# Swapping antibody residues against a bacterial thioredoxin-like fold domain-containing protein

Target sequence: MIEVKVLGVGCANCKTTQDLIEKVCDDNDIAINLEKIEDQVKIMEYGIMSTPGVIVDGKIAHAGGIPENNHIIVV

Starting antibody Fv, numbered sequentially along each chain: VH: EVQLLESGGGVVQPGGSLRLSCAASGFTVGDFDLNWVRQAPGRGLEWVSAISSVGGTTYYADSVKGRFTISRDNSKNTLYLQMNSLRAEDTAVYYCAKDVLVITKQGYKFTIYYWGQGTLVTVSS VL: DIVMTQSPLSLPVTPGEPASISCRSSQSLVNSNGLTFLDWYLQKPGQSPQLLIYLASHRDSGVPDRFSGSGSGTDFTLKISRVEAEDVGVYYCMQNLQIPHTFGQGTRLEIK

The two are predicted to dock like this:
Amino acid sequence: MIEVKVLGVGCANCKTTQDLIEKVCDDNDIAINLEKIEDQVKIMEYGIMSTPGVIVDGKIAHAGGIPENNHIIVV
Amino acid sequence: EVQLLESGGGVVQPGGSLRLSCAASGFTVGDFDLNWVRQAPGRGLEWVSAISSVGGTTYYADSVKGRFTISRDNSKNTLYLQMNSLRAEDTAVYYCAKDVLVITKQGYKFTIYYWGQGTLVTVSS
Amino acid sequence: DIVMTQSPLSLPVTPGEPASISCRSSQSLVNSNGLTFLDWYLQKPGQSPQLLIYLASHRDSGVPDRFSGSGSGTDFTLKISRVEAEDVGVYYCMQNLQIPHTFGQGTRLEIK
Repeated sequence: MIEVKVLGVGCANCKTTQDLIEKVCDDNDIAINLEKIEDQVKIMEYGIMSTPGVIVDGKIAHAGGIPENNHIIVV
Repeated sequence: EVQLLESGGGVVQPGGSLRLSCAASGFTVGDFDLNWVRQAPGRGLEWVSAISSVGGTTYYADSVKGRFTISRDNSKNTLYLQMNSLRAEDTAVYYCAKDVLVITKQGYKFTIYYWGQGTLVTVSS
Repeated sequence: DIVMTQSPLSLPVTPGEPASISCRSSQSLVNSNGLTFLDWYLQKPGQSPQLLIYLASHRDSGVPDRFSGSGSGTDFTLKISRVEAEDVGVYYCMQNLQIPHTFGQGTRLEIK
């Protein structure tokens, strides 16, 4: 199971990003463990410069705005 | 939209130095793994260097290790390649490239996906 | 370092005919999760490389279905079922299982 973290402080784009990731993974039958990180201190510890951030197993997969096609490929 | 634009190429004598720049738009340079890949005229592709988003760890091909330094400036949203002690065999088009995440049921990987247009470096006496 | 070997290096093809490009790695490209770390790139004349196939067999968005990738372990094949004029360029396989990432020598596909 892939660990996914969505980072951001209560923003509409953060919610949309979470929903998008959950839907795309569900549509492709990909099991993920998604955690929403809203604690500003924890967000800073990941070293992210822009939110919403998407972290997969500790590595930044996306940062800044809602992910577009070709920023993350799901198969 | 993700865009990458290389600059700073030119003609330099052996033993000289040159700094390449890669101006990024559509993403923040410090948030992603970034690569330099080069292609000698009429030749194949060679991965040269990468900088990791996590911890800023740098990686180099053996052919450039000790001579090239990859770095980034988040305030200018720009990736750099400092090239020192240049040799004739460093003559190439240098590409800046960005990874994307690929997620599958079995796991994930990163794949080089976005490429700039390249900047030519010519090392000749 | 993982050595990537392509064949043929030059591939003249009649339009409408199939083409097949072989890529071999010096060690397995399969990781502990069973993923195959083999990508194919196409560099059209005068252009930057573009991703064609990832994970040995998955086409990138917008890549025509006449392109197919196969193989696992150390032996990989890119096939084009019916070559078109727009397919001209140099095809590279690349491994990204280990640093340094390494490319095959390239296969130049030309219309004869």

All structures and effects described here are a model's predictions, plausible but untested by experiment.

## Heavy-chain serine 53 to tyrosine and isoleucine 103 to glutamate

Ser53 lies in CDR-H2 and Ile103 in CDR-H3. Neither has assignable contacts, because the starting design docks in no reliable way. What is the predicted effect of these swaps on binding?

Negative. The mutant also lacks a reliable placement, so contacts cannot explain the result. The starting design remains the running best.

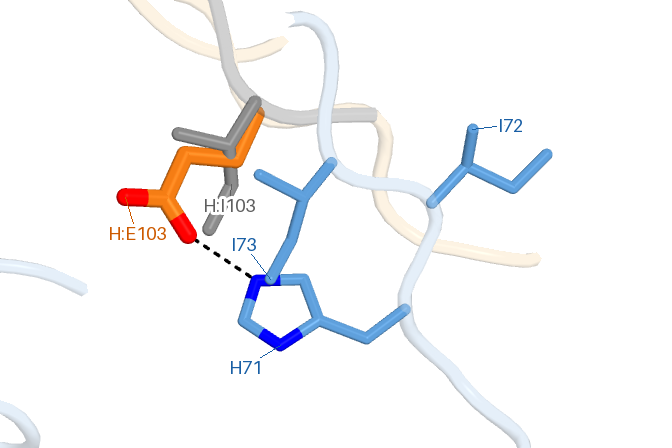
Heavy-chain isoleucine 103 (gray) to glutamate (orange) near target His71, Ile72 and Ile73 (blue), with the old binder laid onto the new pose. Throughout, dashed lines are the polar contacts of just the one model drawn; the text follows the consensus of the predictions, so the two can differ.

## Heavy-chain aspartate 31 to phenylalanine, phenylalanine 32 to tryptophan and glycine 107 to tyrosine

These swaps add aromatic bulk at two CDR-H1 positions and one in CDR-H3, all without known contacts. Is the mutant predicted to be a stronger binder than the running best, or a weaker one?

A weaker one, so it is set aside. No credible binding mode emerges to suggest why.

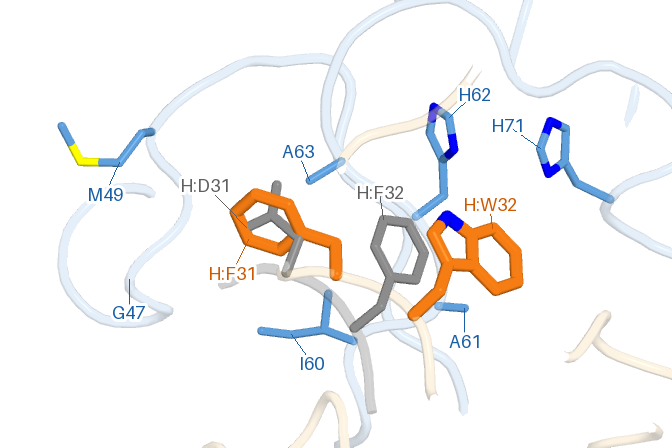
Heavy-chain aspartate 31 to phenylalanine and phenylalanine 32 to tryptophan, near target Met49, His62 and Ala63.

## Heavy-chain serine 53 to asparagine and light-chain tyrosine 54 to serine

Neither the CDR-H2 serine nor the framework tyrosine has a defined partner. Is it fair to expect this mutant to outperform the running best?

Yes, it is predicted to bind better, and both swaps carry forward. The antibody now docks convincingly, with heavy-chain Asn53 resting against target Ile60 and hydrogen-bonding to its backbone. Light-chain Ser54 makes no lasting contact. The new bond may anchor the complex, though either swap could be responsible.

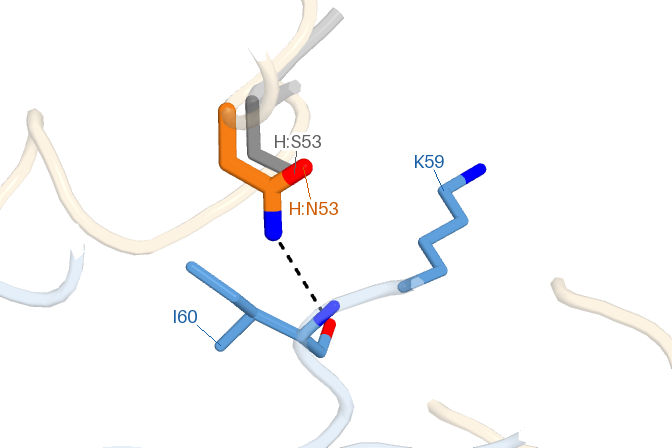
Heavy-chain serine 53 to asparagine, beside target Lys59 and Ile60.

## Heavy-chain aspartate 33 to asparagine and light-chain leucine 55 to proline

Asp33 in CDR-H1 forms a salt bridge with target Lys59, and Leu55 in CDR-L2 touches target Val75. Would this mutant outcompete the running best?

No, it is expected to lose, and is dropped. Its docking becomes uncertain. Asparagine lacks the charge for a salt bridge and proline may distort CDR-L2, so either could do the damage.

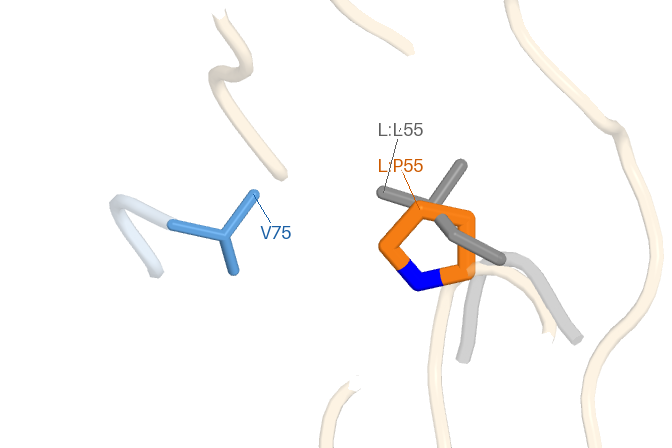
Light-chain leucine 55 to proline, near target Val75.

## Heavy-chain phenylalanine 32 to tyrosine, threonine 104 to isoleucine and tyrosine 108 to phenylalanine

Phe32 lies against target His62 and Ala63. In CDR-H3, Thr104 meets target Val75, and Tyr108 meets target Val56 and Asp57. Would these swaps hurt the antibody's grip?

Yes, modelled binding weakens, and none is kept. The mutant has no dependable placement. Each swap adds or removes a hydroxyl group, but no contacts show which matters.

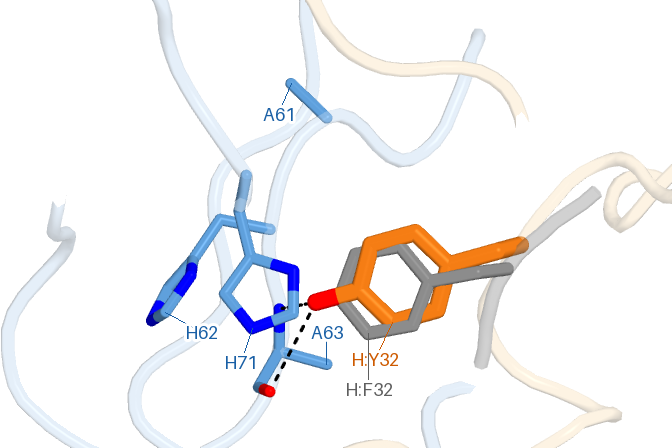
Heavy-chain phenylalanine 32 to tyrosine, near target Ala61, His62, Ala63 and His71.

## Heavy-chain leucine 101 to phenylalanine and isoleucine 103 to leucine, with light-chain histidine 58 to tyrosine

In CDR-H3, Leu101 contacts target Val56, Ala61 and Ile72, while Ile103 contacts target Ile2, Ile30 and Val74. His58 in CDR-L2 touches target Val75. Would this mutant bind any differently from the running best?

Yes, it is predicted to bind more strongly, and becomes the running best. Heavy-chain Phe101 keeps the same partners and Leu103 loses target Val74, while their backbone hydrogen bonds to target Ile73 and Val75 persist. Light-chain Tyr58 additionally reaches target Ile73. The larger rings may cover this hydrophobic surface better, offsetting the loss of the heavy-chain Asp33 salt bridge.

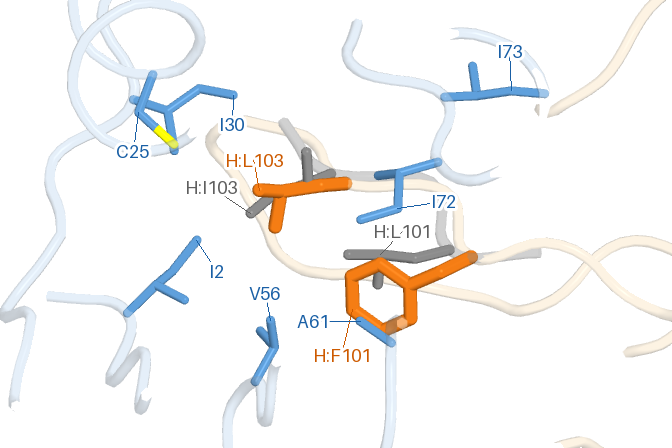
Heavy-chain leucine 101 to phenylalanine and isoleucine 103 to leucine, among target Ile2, Ile30, Val56, Ala61 and Ile72.

## Heavy-chain valine 100 to alanine, phenylalanine 110 to methionine and tyrosine 114 to phenylalanine

All three sit in CDR-H3. Val100 touches target His71 and Ile73, Phe110 leans on target Lys59, and Tyr114 hydrogen-bonds to target Asn70. What is the computed effect on binding?

Positive, and all three stay. Ala100 only grazes target His71, Met110 still meets target Lys59, and Phe114 gives up the hydrogen bonds to lie against target His71. Heavy-chain Asp33 regains its salt bridge. Perhaps the smaller side chains together let the loops settle better.

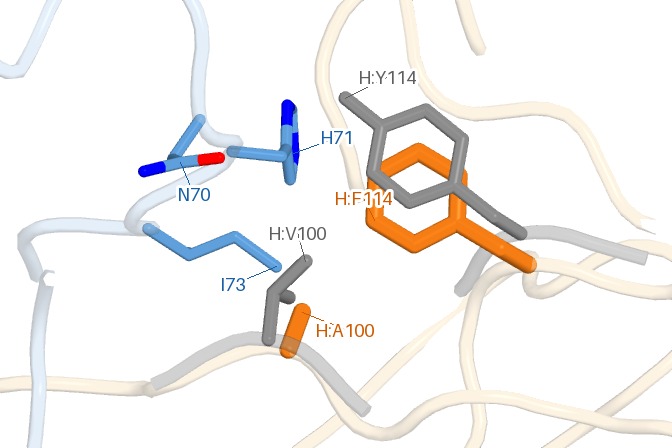
Heavy-chain valine 100 to alanine and tyrosine 114 to phenylalanine, near target Asn70, His71 and Ile73.

## Heavy-chain aspartate 31 to asparagine and phenylalanine 32 to leucine

Asp31 hydrogen-bonds to target Ser50 and the Met49 backbone, while Phe32 touches target His62 and Ala63. Which better describes the modelled mutant, stronger or weaker than the running best?

Stronger, so both swaps are retained. Asn31 bonds to the backbone of target Gly47 and Met49, Leu32 keeps only target His62, and heavy-chain Thr28 gains a backbone hydrogen bond with target Ala63. Unlike aspartate, asparagine can donate side-chain hydrogen bonds to backbone carbonyls, which may contribute to the pair's benefit.

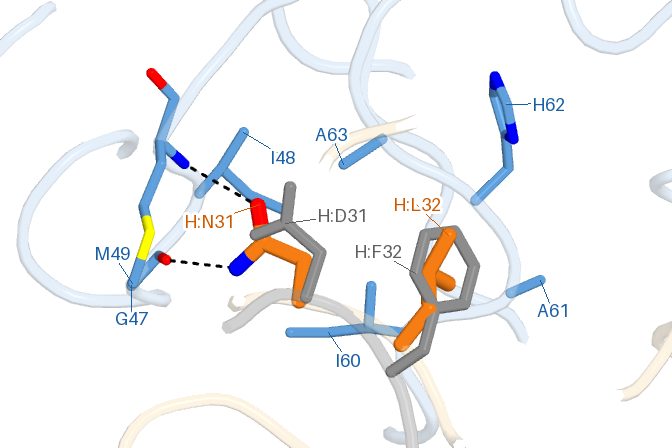
Heavy-chain aspartate 31 to asparagine and phenylalanine 32 to leucine, near target Gly47, Met49, His62 and Ala63.

## Light-chain serine 54 to phenylalanine

This framework serine has no consistent contact with the target. Is it accurate to say that the mutant outperforms the running best?

It is: predicted binding improves, and the swap is kept. Phe54 lies against target Ile73 and Val75, probably shielding their hydrophobic side chains from water. The earlier removal of tyrosine here therefore need not mean that rings are unwelcome.

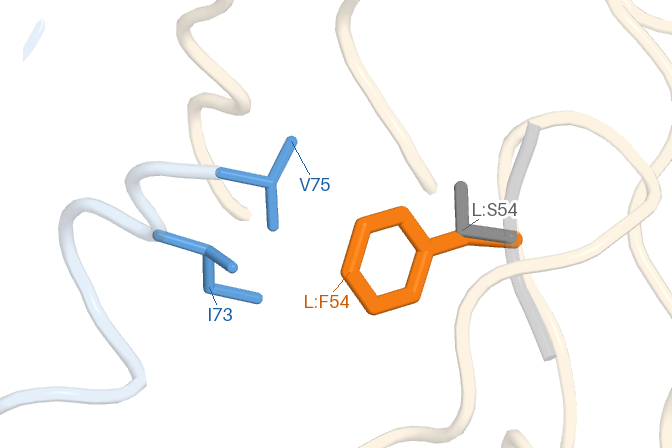
Light-chain serine 54 to phenylalanine, beside target Ile73 and Val75.

## Heavy-chain asparagine 53 to isoleucine, leucine 103 to isoleucine and methionine 110 to glutamine

Asn53 bonds to the backbone of target Ile60, Leu103 touches target Ile2 and Val56, and Met110 rests on target Lys59. Would this mutant win a competition with the running best?

No, it is predicted to lose by a wide margin, and is discarded. Ile53 cannot make the side-chain hydrogen bond, Gln110 merely brushes target Lys59, and Ile103 trades target Ile2 for Ile72 and Val74. A looser hold around target Lys59 and Ile60 is a plausible cause, though no single swap can be blamed.

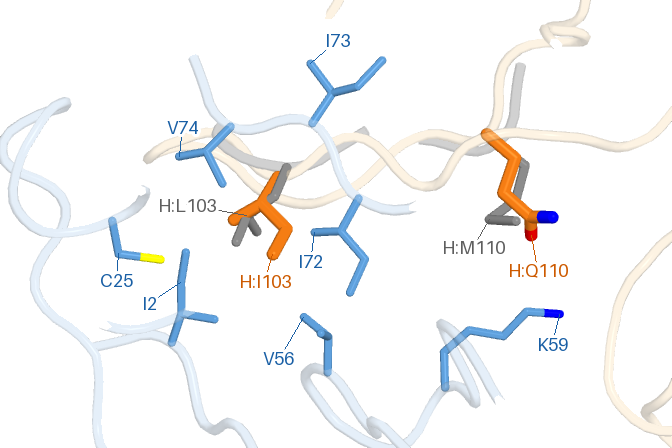
Heavy-chain leucine 103 to isoleucine and methionine 110 to glutamine, near target Ile2, Val56, Lys59, Ile72 and Val74.

## Heavy-chain asparagine 31 to serine and phenylalanine 114 to methionine

Asn31 bonds to the backbone of target Gly47 and Met49, and Phe114 covers target Asn70 and His71. Would these swaps loosen the antibody's hold?

Yes, computed binding falls sharply, and the running best stands. Ser31 retains only a contact with target Ala63, while Met114 finds no stable partner. Serine is probably too short to make the same bonds, and flexible methionine may substitute poorly for a flat ring.

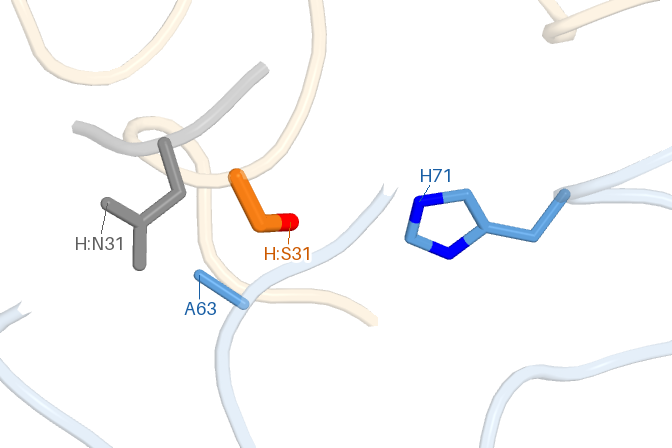
Heavy-chain asparagine 31 to serine near target Ala63 and His71, with the old binder laid onto the new pose.

## Heavy-chain threonine 28 to proline

Thr28 in CDR-H1 touches target Met49. Would this swap change how the antibody binds compared with the running best?

Yes, it is expected to bind more strongly, and the swap carries forward. Pro28 nestles against target Ser50 and Ala63, and heavy-chain Asn53 gains a hydrogen bond to target Lys59. Proline restricts the backbone and may hold the loop in a shape that fits.

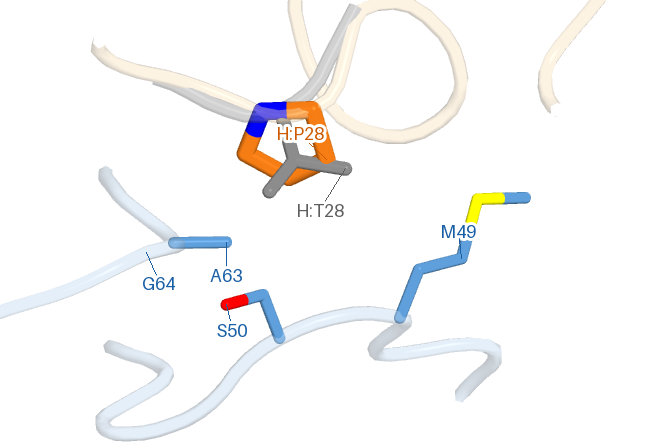
Heavy-chain threonine 28 to proline, near target Met49, Ser50, Ala63 and Gly64.

## Heavy-chain valine 54 to isoleucine

Val54 in CDR-H2 only skims target Lys59. What is the predicted effect on binding?

Neutral, so valine stays. Ile54 just brushes target Gly58, and heavy-chain Asn53 loses its contacts with target Lys59 at no evident net cost. Position 54 seems too peripheral for one extra carbon to matter.

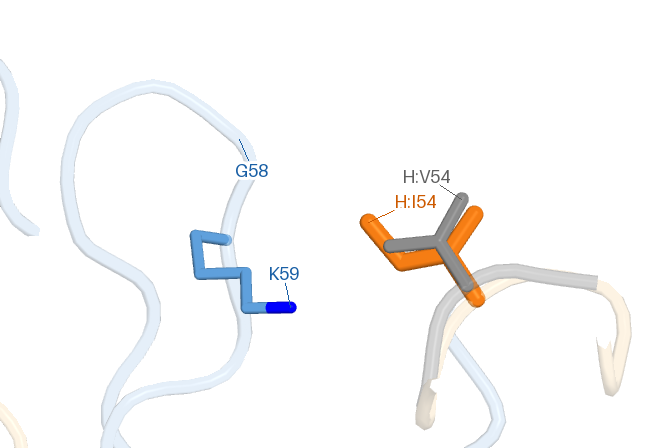
Heavy-chain valine 54 to isoleucine, near target Gly58 and Lys59.

## Heavy-chain aspartate 33 to leucine and tyrosine 108 to proline, with light-chain leucine 55 to valine

Heavy-chain Asp33 pairs with the charge of target Lys59, and Tyr108 lies against that same lysine. Light-chain Leu55 scarcely reaches target Val75. Is this mutant a stronger or a weaker binder than the running best?

It is predicted to be far weaker, and is dropped. It no longer docks reliably. Losing the salt bridge and forcing a proline into CDR-H3 are both plausible causes, but no contacts are available to confirm either.

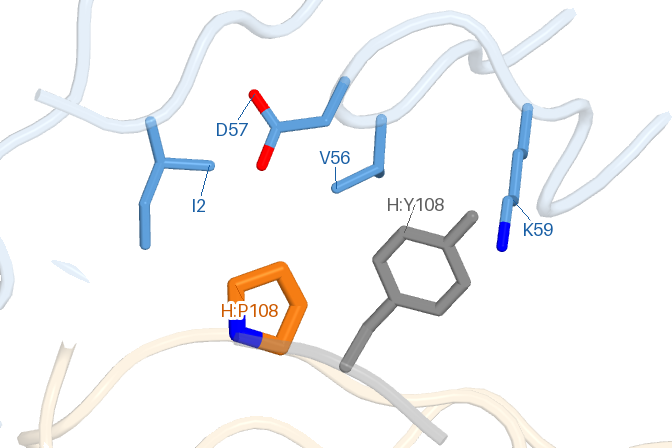
Heavy-chain tyrosine 108 to proline, near target Ile2, Val56, Asp57 and Lys59.

## Heavy-chain tyrosine 108 to glutamine

Here only Tyr108, resting on target Lys59, changes. Can this mutant be said to outperform the running best?

No, it is predicted to bind much worse, and tyrosine stays. Gln108 makes only glancing contact with target Val56, Asp57 and Lys59. Heavy-chain Asn53 and Leu103 also lose their packing against target Lys59 and Ile2, respectively. The ring probably braces both the lysine and its own loop.

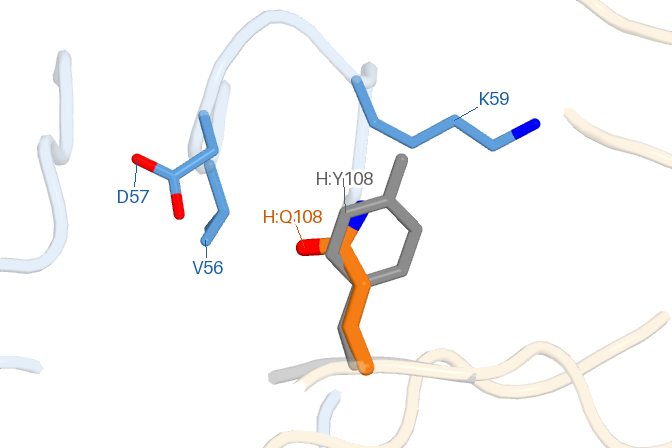
Heavy-chain tyrosine 108 to glutamine, near target Val56, Asp57 and Lys59.

## The swaps carried forward

The best design overall is the mutant that introduces heavy-chain Pro28, and it is predicted to bind far better than the start. It also carries heavy-chain Asn31, Leu32, Asn53, Ala100, Phe101, Leu103, Met110 and Phe114, plus light-chain Phe54 and Tyr58.

Its sequence: VH: EVQLLESGGGVVQPGGSLRLSCAASGFPVGNLDLNWVRQAPGRGLEWVSAISNVGGTTYYADSVKGRFTISRDNSKNTLYLQMNSLRAEDTAVYYCAKDAFVLTKQGYKMTIYFWGQGTLVTVSS VL: DIVMTQSPLSLPVTPGEPASISCRSSQSLVNSNGLTFLDWYLQKPGQSPQLLIFLASYRDSGVPDRFSGSGSGTDFTLKISRVEAEDVGVYYCMQNLQIPHTFGQGTRLEIK

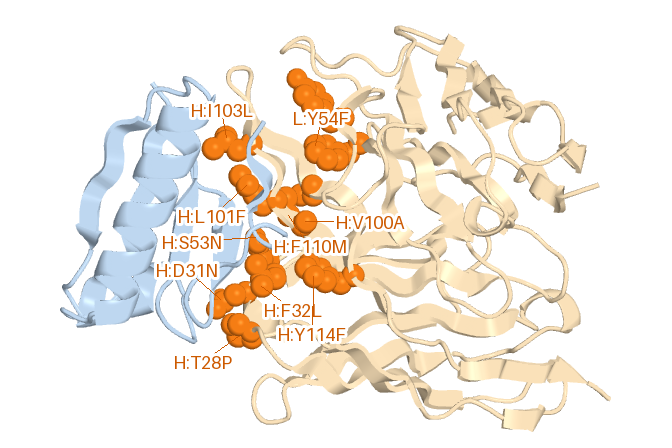
The final complex, with the target pale blue, the antibody pale orange and side chains that differ from the start as orange spheres.

## What does this target want from a binder?

The predictions favor a CDR-H3 that pairs backbone to backbone with target His71, Ile73 and Val75. Hydrophobic side chains support that pairing: heavy-chain Phe101 against target Val56, Ala61 and Ile72, and heavy-chain Leu103 against target Ile2. Aromatic rings suit light-chain positions 54 and 58, which together cover target Ile73 and Val75, and heavy-chain position 114, beside target Asn70 and His71.

Around target Lys59, they favor a heavy-chain cluster of negatively charged Asp33, aromatic Tyr108 and nonpolar Met110. Asparagines at heavy-chain positions 31 and 53 bond to exposed target backbone, and proline suits position 28.

Single swaps give the clearest evidence, supporting light-chain Phe54 and heavy-chain Pro28 and Tyr108. The predictions argue against giving up that tyrosine's ring. Less directly, because these swaps come in groups, they also discourage neutralizing heavy-chain Asp33, replacing either asparagine, or placing proline at heavy-chain position 108 or light-chain position 55.